Interviewer: Which surface does the binder cover on this DUF3303 domain-containing protein from the Terrabacteria group?

The target is: MLWYCRFRWHENTRAEDVRRRVLEQHEAGTNKPDKIRGWYNLAGGGSGFLLVDTDDPHELTDLLQPYMDLVSWDVHAIYELRYQQMIDEFRQQLQATA

The starting antibody Fv is: VH: QVQLQQPGTDLVKPGASVKLSCKASGYTFTNLYMHWVKQRPGQGLEWIGNIFPLNDYTNQNEKFKNKATLTVDKSSSTAYMHLSSLTSEDSAVYYCAIFGVGGAYWGQGTTLTVSS VL: DIVMTQSQKFMSTSVGDRVSVTCKASQNIQNFLAWYQQKPGQSPKALIYSASNRYSGVPDRFTGSGSGTDFTLTISDVQSEDLTEYFCEQKFKLPATFGGGTKLEIK

The two are predicted to dock like this:
């Protein structure tokens, strides 16, 4: 199951604190790199998101919770849409109603 | 300078419990996970778990789930590992360790002997 | 659990030689591999993090290499103090696991 995990820095969060925390979680083995499908910043800074692949919500919490004093998380289950597959499905659906 | 101070030895009887300590100095205690590692003669190193002193967040090796409990005292910058229901298999050297960007630091280890 | 295998328990070498200690992971751990040195009666000393990066204060003669499943610690110009034991460790997936160790001995 794929999760969109948006983070937003708290108002008092400094970039140095984020860098230190990420490296600390890496050294502790808690960043679960085998579960991270993507890691993106918004170009304006102070926010971004992870794409996390797990079927266990406890595993998701274990990944995100160590950062909660620095960032707020907004978490949504997501699924991939493949462009051509969707076009084909929409054409079939519309033909069935004609 | 970073230091992790552990008592050198502890002798306990089977069936008892013990609380091993690791006093940290020379860095901000709440910034780094404290790790615990067991070493038996000839059997190498086993990772027991770690704890994040800022919020007590804990990760633990399933093998030690019912054996070891990790805690911290932020006011004294001290990490603790409570070992319960001791047997001869618990006789080992127990290390605390931290891993930071600038280095990795291990305590000198506590030699625990469980003897009847 | 990820099994870390150091196939050579003992290796013979001489001062001034080049020696390579190997470590194999049971699955891909990318570069999440550390090397430690341990002298008798002492705690482990960290040498290498992220497979190839030396910790501060570690002599240049220690070189880490590899990624994925196969990793190597190479000691060039071996010194007498290097004739001790070396372990690999992974923290890619908890629980963290260690190799069984390789002791370097006088040839």
């Amino acid at each position: 199951m794929l999760w969109y995990c948006r983070f937003r820095w708290h108002e008092n969060t400094r970039a140095e604190d984020v860098r230190r925390r990420v490296l600390e979680q890496h050294e502790a083995g808690t960043n679960k790199p085998d579960k991270i499908r993507g890691w993106y910043n918004l170009a304006g800074g102070g926010s971004g998101f992870l794409l996390v692949d797990t079927d266990d919500p406890h595993e998701l919490t274990d990944l995100l919770q160590p950062y909660m004093d620095l960032v707020s998380w907004d978490v949504h289950a997501i699924y991939e849409l493949r462009y051509q597959q969707m076009i084909d499905e929409f054409r079939q659906q519309l033909q069935a109603t004609a | 300078q970073v230091q992790l101070q552990q008592p050198g030895t502890d002798l306990v009887k089977p069936g008892a419990s013990v609380k091993l300590s690791c006093k940290a100095s020379g860095y901000t205690f709440t910034n780094l996970y404290m790790h615990w590692v067991k070493q038996r003669p000839g059997q190498g190193l086993e990772w027991i778990g770690n704890i994040f002193p800022l919020n007590d967040y804990t990760n633990q090796n399933e093998k030690f789930k019912n054996k070891a409990t990790l805690t911290v005292d932020k006011s004294s910058s001290t990490a603790y590992m409570h070992l319960s229901s001791l047997t001869s298999e618990d006789s080992a050297v127990y290390y605390c360790a931290i891993f930071g960007v600038g280095g990795a630091y291990w305590g000198q280890g506590t030699t625990l002997t469980v003897s009847s | 659990d990820i099994v870390m295998t150091q196939s050579q328990k003992f290796m013979s070498t001489s001062v001034g030689d080049r020696v390579s200690v190997t470590c194999k992971a049971s699955q891909n751990i990318q570069n999440f591999l550390a090397w430690y040195q341990q002298k008798p009666g002492q705690s482990p000393k960290a040498l290498i993090y992220s497979a190839s990066n030396r910790y501060s204060g570690v002599p240049d003669r220690f070189t880490g290499s590899g990624s994925g499943t196969d990793f190597t610690l190479t000691i060039s110009d071996v010194q007498s103090e290097d004739l001790t034991e070396y372990f690999c460790e992974q923290k890619f997936k908890l629980p963290a696991t260690f190799g069984g160790g390789t002791k370097l001995e006088i040839k």

Designer: Mainly the helix spanning target Arg20 to Ala28, the loop at Gly29 and Thr30, and helical patches around Pro33 and Pro66. Numbering is sequential along each chain; antibody residues are marked heavy or light, and all others are the target's. Every structure and outcome here is computed, not measured.

Interviewer: How does heavy Tyr33→Phe + heavy Asn50→Leu + light Leu94→Met fare?

Designer: Heavy Tyr33 hydrogen-bonds to Gln25 and, through its backbone, Glu24; heavy Asn50 bonds to Ala28's backbone; light Leu94 touches Gly29. The variant is a far poorer predicted binder, with no reliable placement. Removing two hydrogen-bonding groups may be responsible.

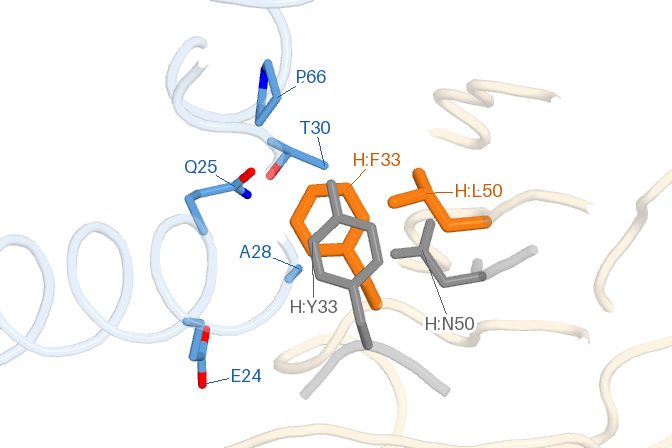
Heavy Tyr33→Phe + heavy Asn50→Leu near Gln25 and Ala28, with old side chains gray, new ones orange and target residues blue. The close-ups each come from a single predicted structure, whose polar contacts are dashed; the description keeps to bonds found in a majority of the models.

Interviewer: And heavy Leu32→Tyr + light Phe32→Leu + light Leu94→Gln?

Designer: Heavy Leu32 rests on Glu24, light Phe32 on His26 and Pro33, and light Leu94 on Gly29. This is a poorer predicted binder. Its position is uncertain, so disturbed nonpolar packing is only a guess.

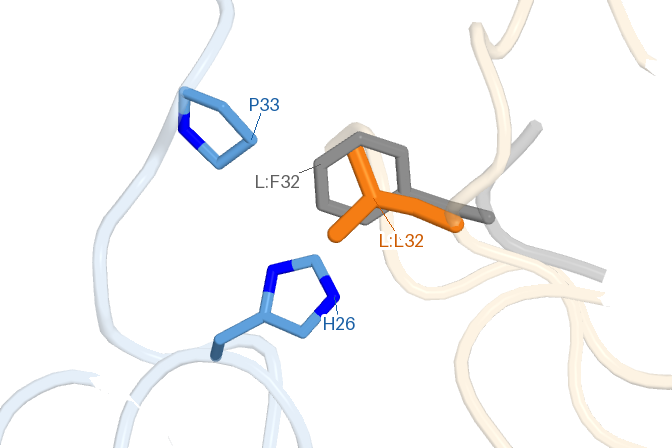
Light Phe32→Leu beside His26 and Pro33.

Interviewer: What about heavy Asn50→Leu + heavy Val101→Glu + light Lys91→Asn?

Designer: Heavy Asn50 bonds to Ala28, heavy Val101 meets Leu23, and light Lys91 grazes Glu27 through Gly29. The result is a poorer predicted binder without a dependable pose. Adding negative charge beside nonpolar Leu23 could contribute.

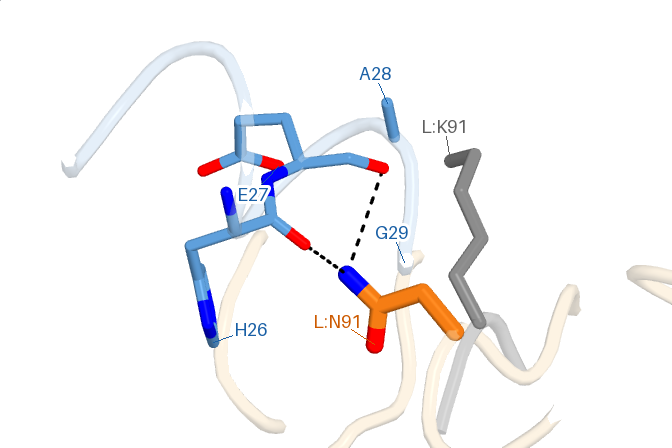
Light Lys91→Asn near Glu27, Ala28 and Gly29.

Interviewer: Heavy Tyr33→Arg + heavy Phe52→Val + light Leu94→Phe?

Designer: Heavy Tyr33 covers Glu24, Gln25 and Ala28, heavy Phe52 lies against Arg21, and light Leu94 against Gly29. This trial yields a far poorer predicted binder. Its contacts are unresolved, but losing two rings along the helix plausibly hurts.

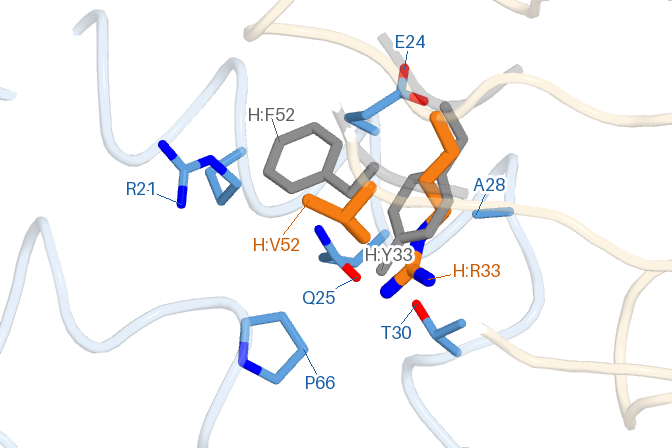
Heavy Tyr33→Arg + heavy Phe52→Val, overlaid on the earlier pose near Arg21 and Gln25.

Interviewer: What happens with heavy Asn50→His + light Lys91→Arg?

Designer: Heavy Asn50 bonds to Ala28's backbone, while light Lys91 only brushes Glu27 through Gly29. The pair makes a better predicted binder and becomes the running best. Heavy His50 sits against Ala28, and light Arg91 gives Glu27 both a salt bridge and a backbone hydrogen bond. Arginine's longer reach and multiple donors probably allow both.

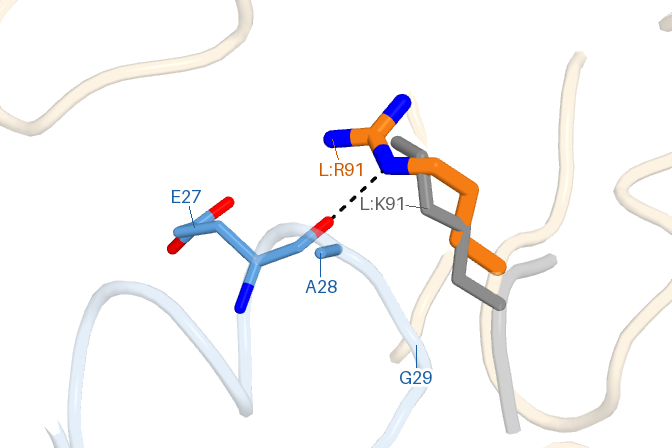
Light Lys91→Arg beside Glu27, Ala28 and Gly29.

Interviewer: And heavy Phe52→Tyr + light Arg91→Asn + light Leu94→Gln?

Designer: The old residues contact Arg21, Glu27 and Gly29, respectively. Replacing them gives a far poorer predicted binder that cannot be placed confidently. Short, neutral asparagine cannot keep the salt bridge, a likely cost.

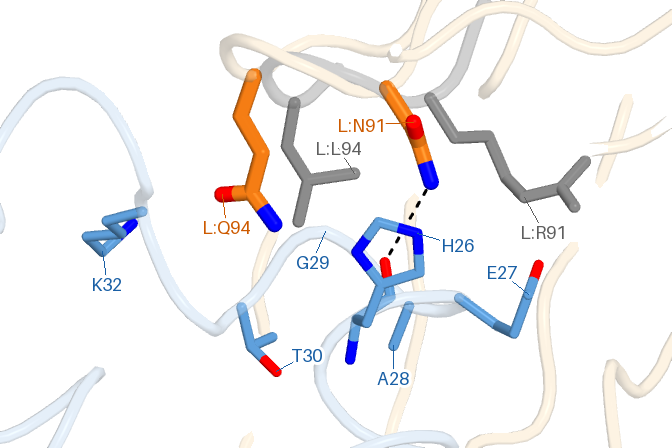
Light Arg91→Asn + light Leu94→Gln around Glu27 and Gly29.

Interviewer: How about heavy Leu32→Ala + heavy Tyr33→Gly + light Phe32→Met?

Designer: Heavy Leu32 touches Glu24; heavy Tyr33 spans Glu24, Gln25, Ala28 and now Thr30; light Phe32 covers His26 and Pro33. It is a far poorer predicted binder, with no settled pose. Presumably too much packing surface disappears.

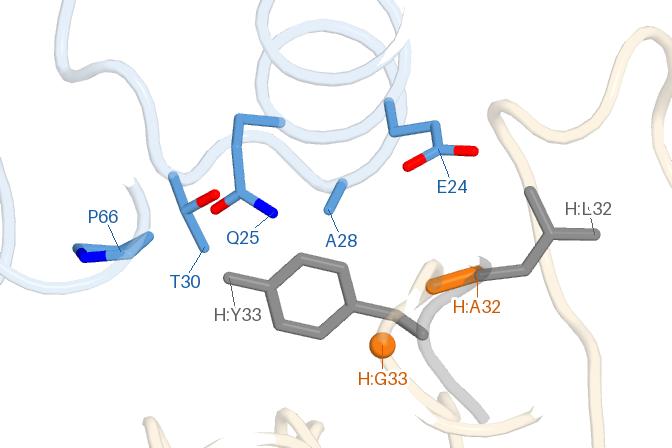
Heavy Leu32→Ala + heavy Tyr33→Gly near Glu24, Gln25 and Ala28.

Interviewer: Heavy Tyr33→His + heavy Phe52→Trp + light Phe92→Tyr?

Designer: Heavy Tyr33 has those same contacts, heavy Phe52 meets Arg21, and light Phe92 meets Pro33. This is a better predicted binder, and all three carry forward. Heavy Trp52 bridges Arg21 and Pro66, while light Tyr92 adds Asp34. Heavy His33 keeps only Ala28, and heavy Tyr57 loses Pro66, so the two enlarged rings may outweigh those losses.

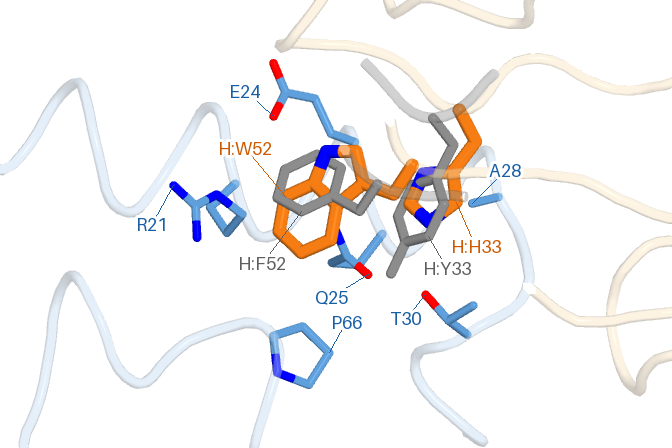
Heavy Tyr33→His + heavy Phe52→Trp among Arg21, Ala28 and Pro66.

Interviewer: What comes of heavy His33→Thr + heavy Phe99→Tyr + heavy Val101→Gly?

Designer: Heavy His33 contacts Ala28, heavy Phe99 skims Glu27, and heavy Val101 rests on Leu23. A far poorer predicted binder results, its placement unclear. The smaller threonine and glycine may leave the helix uncovered.

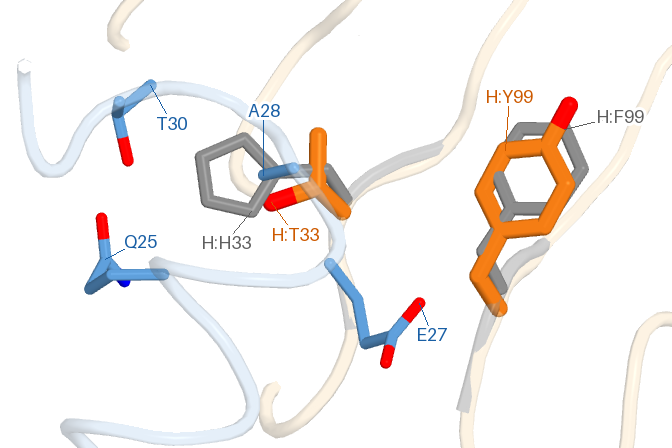
Heavy His33→Thr + heavy Phe99→Tyr, overlaid on the earlier pose near Glu27 and Ala28.

Interviewer: And heavy Val101→Leu + light Tyr92→Leu + light Leu94→Phe?

Designer: Heavy Val101 touches Leu23, light Tyr92 covers Pro33 and Asp34, and light Leu94 meets Gly29. The variant is a far poorer predicted binder. Heavy Leu101 has no stable contact, and light Leu92 retains only Pro33. Those losses apparently outweigh light Phe94 adding Thr30, heavy Phe99 settling against Glu27, and light Lys93 forming a salt bridge with Asp34.

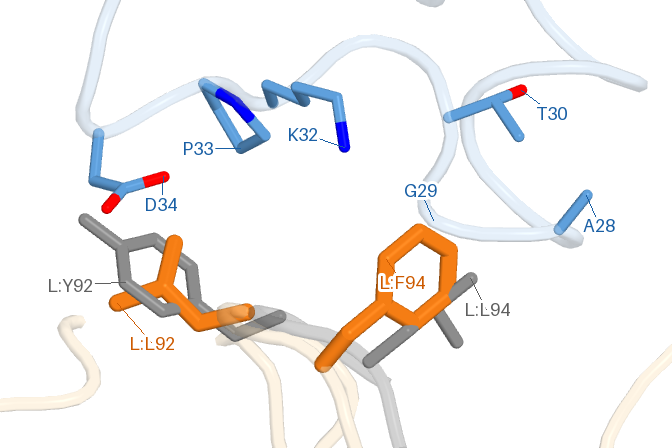
Light Tyr92→Leu + light Leu94→Phe along Gly29, Thr30, Pro33 and Asp34.

Interviewer: Heavy Asn55→Leu + heavy Phe99→His + heavy Val101→Ile?

Designer: Heavy Asn55 has no lasting contact, heavy Phe99 grazes Glu27, and heavy Val101 touches Leu23. Together the replacements give a better predicted binder, the new running best. Heavy Ile101 spans Arg20, Leu23 and Glu24, heavy His99 lies against Glu27, and heavy Leu55 brushes Gln65. Unlike leucine, isoleucine extends valine while keeping its branch near the backbone, which may suit this patch.

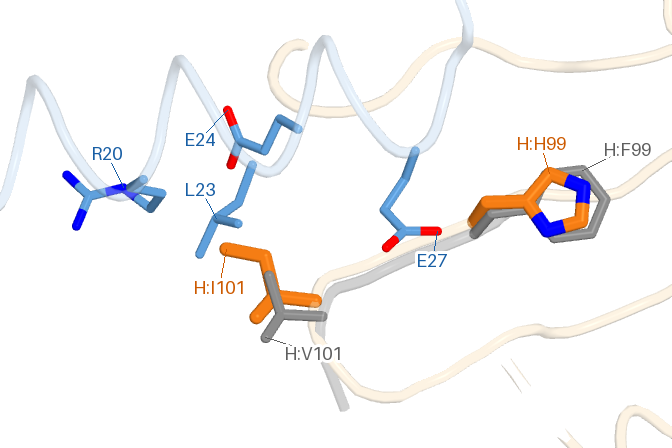
Heavy Phe99→His + heavy Val101→Ile against Arg20, Leu23, Glu24 and Glu27.

Interviewer: What about heavy Leu32→Tyr + light Arg91→Gln?

Designer: Heavy Leu32 rests on Glu24, and light Arg91 pairs with Glu27. This is a far poorer predicted binder, lacking a trustworthy pose. The lost charge, tyrosine's bulk, or both could explain it.

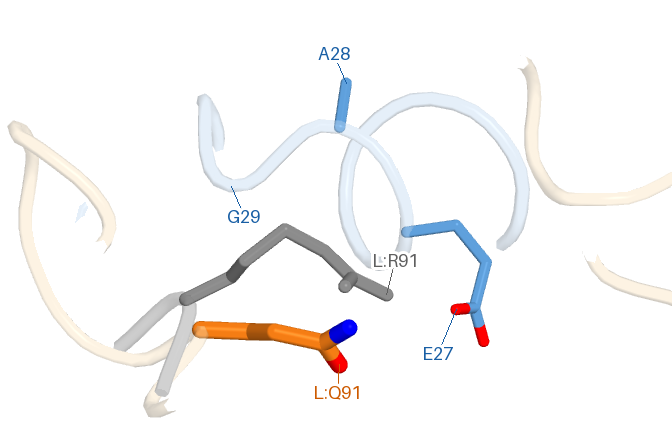
Light Arg91→Gln, overlaid on the earlier pose beside Glu27.

Interviewer: And heavy Tyr57→Asp + heavy Asn59→Ser + heavy Ile101→Pro?

Designer: Heavy Tyr57 hydrogen-bonds to Gln65, heavy Asn59 skims Thr30, and heavy Ile101 spans Arg20, Leu23 and Glu24. The trial produces a far poorer predicted binder. Neither aspartate nor serine holds a contact, and heavy Pro101 keeps only Leu23. Reduced helix coverage is one likely cause.

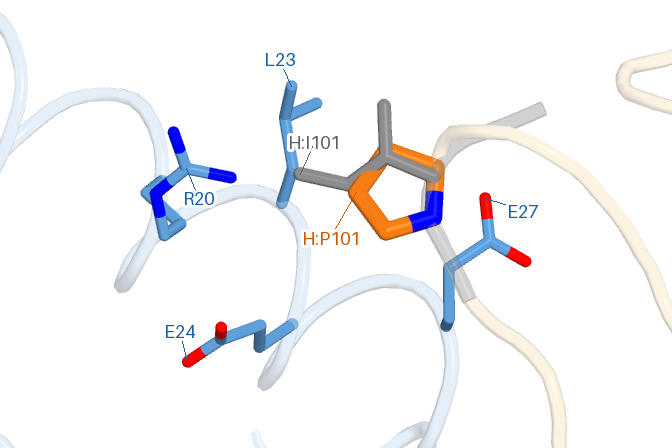
Heavy Ile101→Pro near Arg20, Leu23 and Glu24.

Interviewer: How does heavy Tyr57→Phe + light Arg91→Lys do?

Designer: Heavy Tyr57 bonds to Gln65, and light Arg91 to Glu27. It is a far poorer predicted binder. Heavy Phe57 touches Gln65 without the hydrogen bond, and light Lys91 rests on Ala28, losing both Glu27 interactions. Positive charge alone seems insufficient.

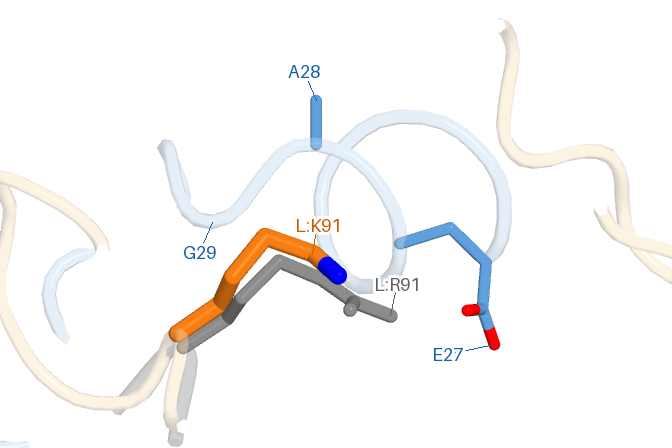
Light Arg91→Lys beside Glu27 and Ala28.

Interviewer: Heavy Leu54→Asn + heavy Tyr57→Asn + heavy Ala104→Ser?

Designer: Heavy Leu54 grazes Arg21, heavy Tyr57 bonds to Gln65, and heavy Ala104 has no regular partner. This is a better predicted binder and becomes the running best. Heavy Asn54 still grazes Arg21, the other two hold no contact, and heavy Leu55 settles onto Gln65. The contacts hardly explain the gain, but the Gln65 hydrogen bond looks dispensable, pointing to arginine's loss in the previous trial.

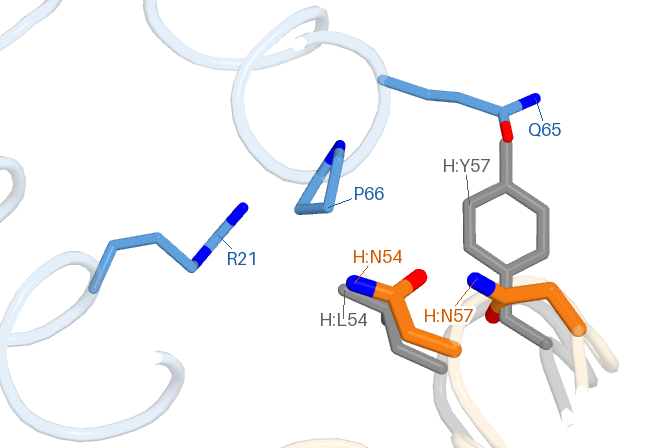
Heavy Leu54→Asn + heavy Tyr57→Asn near Arg21, Gln65 and Pro66.

Interviewer: And heavy Gly100→Met + light Tyr92→His?

Designer: Heavy Gly100 brushes Glu27, and light Tyr92 covers Pro33 and Asp34. The pair gives a poorer predicted binder. Light His92 keeps both contacts and adds a hydrogen bond to Asp34, while heavy Met100 still only brushes Glu27. However, heavy His35, heavy His99 and heavy Ile101 lose their packing against Ala28, Glu27 and Arg20, respectively. Methionine may distort its loop.

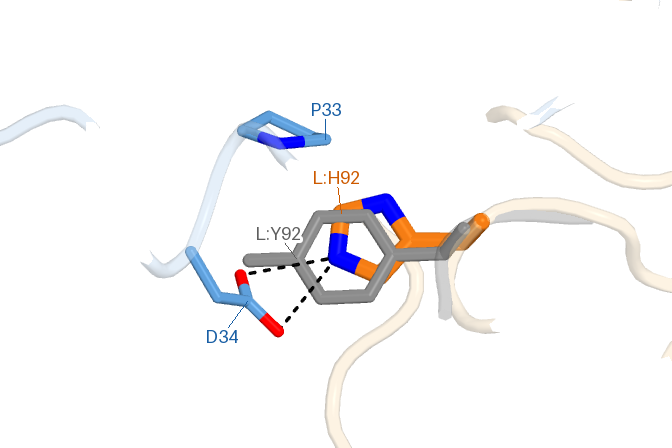
Light Tyr92→His beside Pro33 and Asp34.

Interviewer: Which design is best overall?

Designer: The one carrying heavy His33, His50, Trp52, Asn54, Leu55, Asn57, His99, Ile101 and Ser104, with light Arg91 and Tyr92. It is a far better predicted binder than the start, with a confidently modelled interface.

Its sequence is: VH: QVQLQQPGTDLVKPGASVKLSCKASGYTFTNLHMHWVKQRPGQGLEWIGHIWPNLDNTNQNEKFKNKATLTVDKSSSTAYMHLSSLTSEDSAVYYCAIHGIGGSYWGQGTTLTVSS VL: DIVMTQSQKFMSTSVGDRVSVTCKASQNIQNFLAWYQQKPGQSPKALIYSASNRYSGVPDRFTGSGSGTDFTLTISDVQSEDLTEYFCEQRYKLPATFGGGTKLEIK

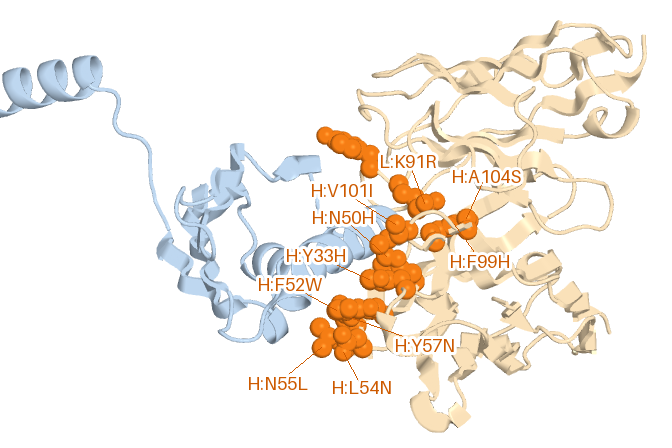
The final complex, with the target pale blue, the binder pale orange and side chains differing from the start as orange spheres.

Interviewer: What does this target want from a binder?

Designer: Replacements always come in groups here, so individual preferences are inferences. The predictions favor light Arg91 gripping Glu27, branched heavy Ile101 over Arg20, Leu23 and Glu24, and a broad ring, heavy Trp52, across Arg21 and Pro66. They favor compact histidines at heavy 33, 35, 50 and 99 around Glu27 and Ala28, with aromatic light Phe32 and light Tyr92 around Pro33. Nonpolar heavy Leu32, heavy Leu55 and light Leu94 cover Glu24, Gln65 and Gly29.

They disfavor combinations that replace light Arg91, even with lysine, strip the ring from heavy 33, enlarge heavy Gly100, or put glycine, proline, leucine or glutamate at heavy 101. An added polar bond to Asp34 does not appear to repay lost packing along the main helix.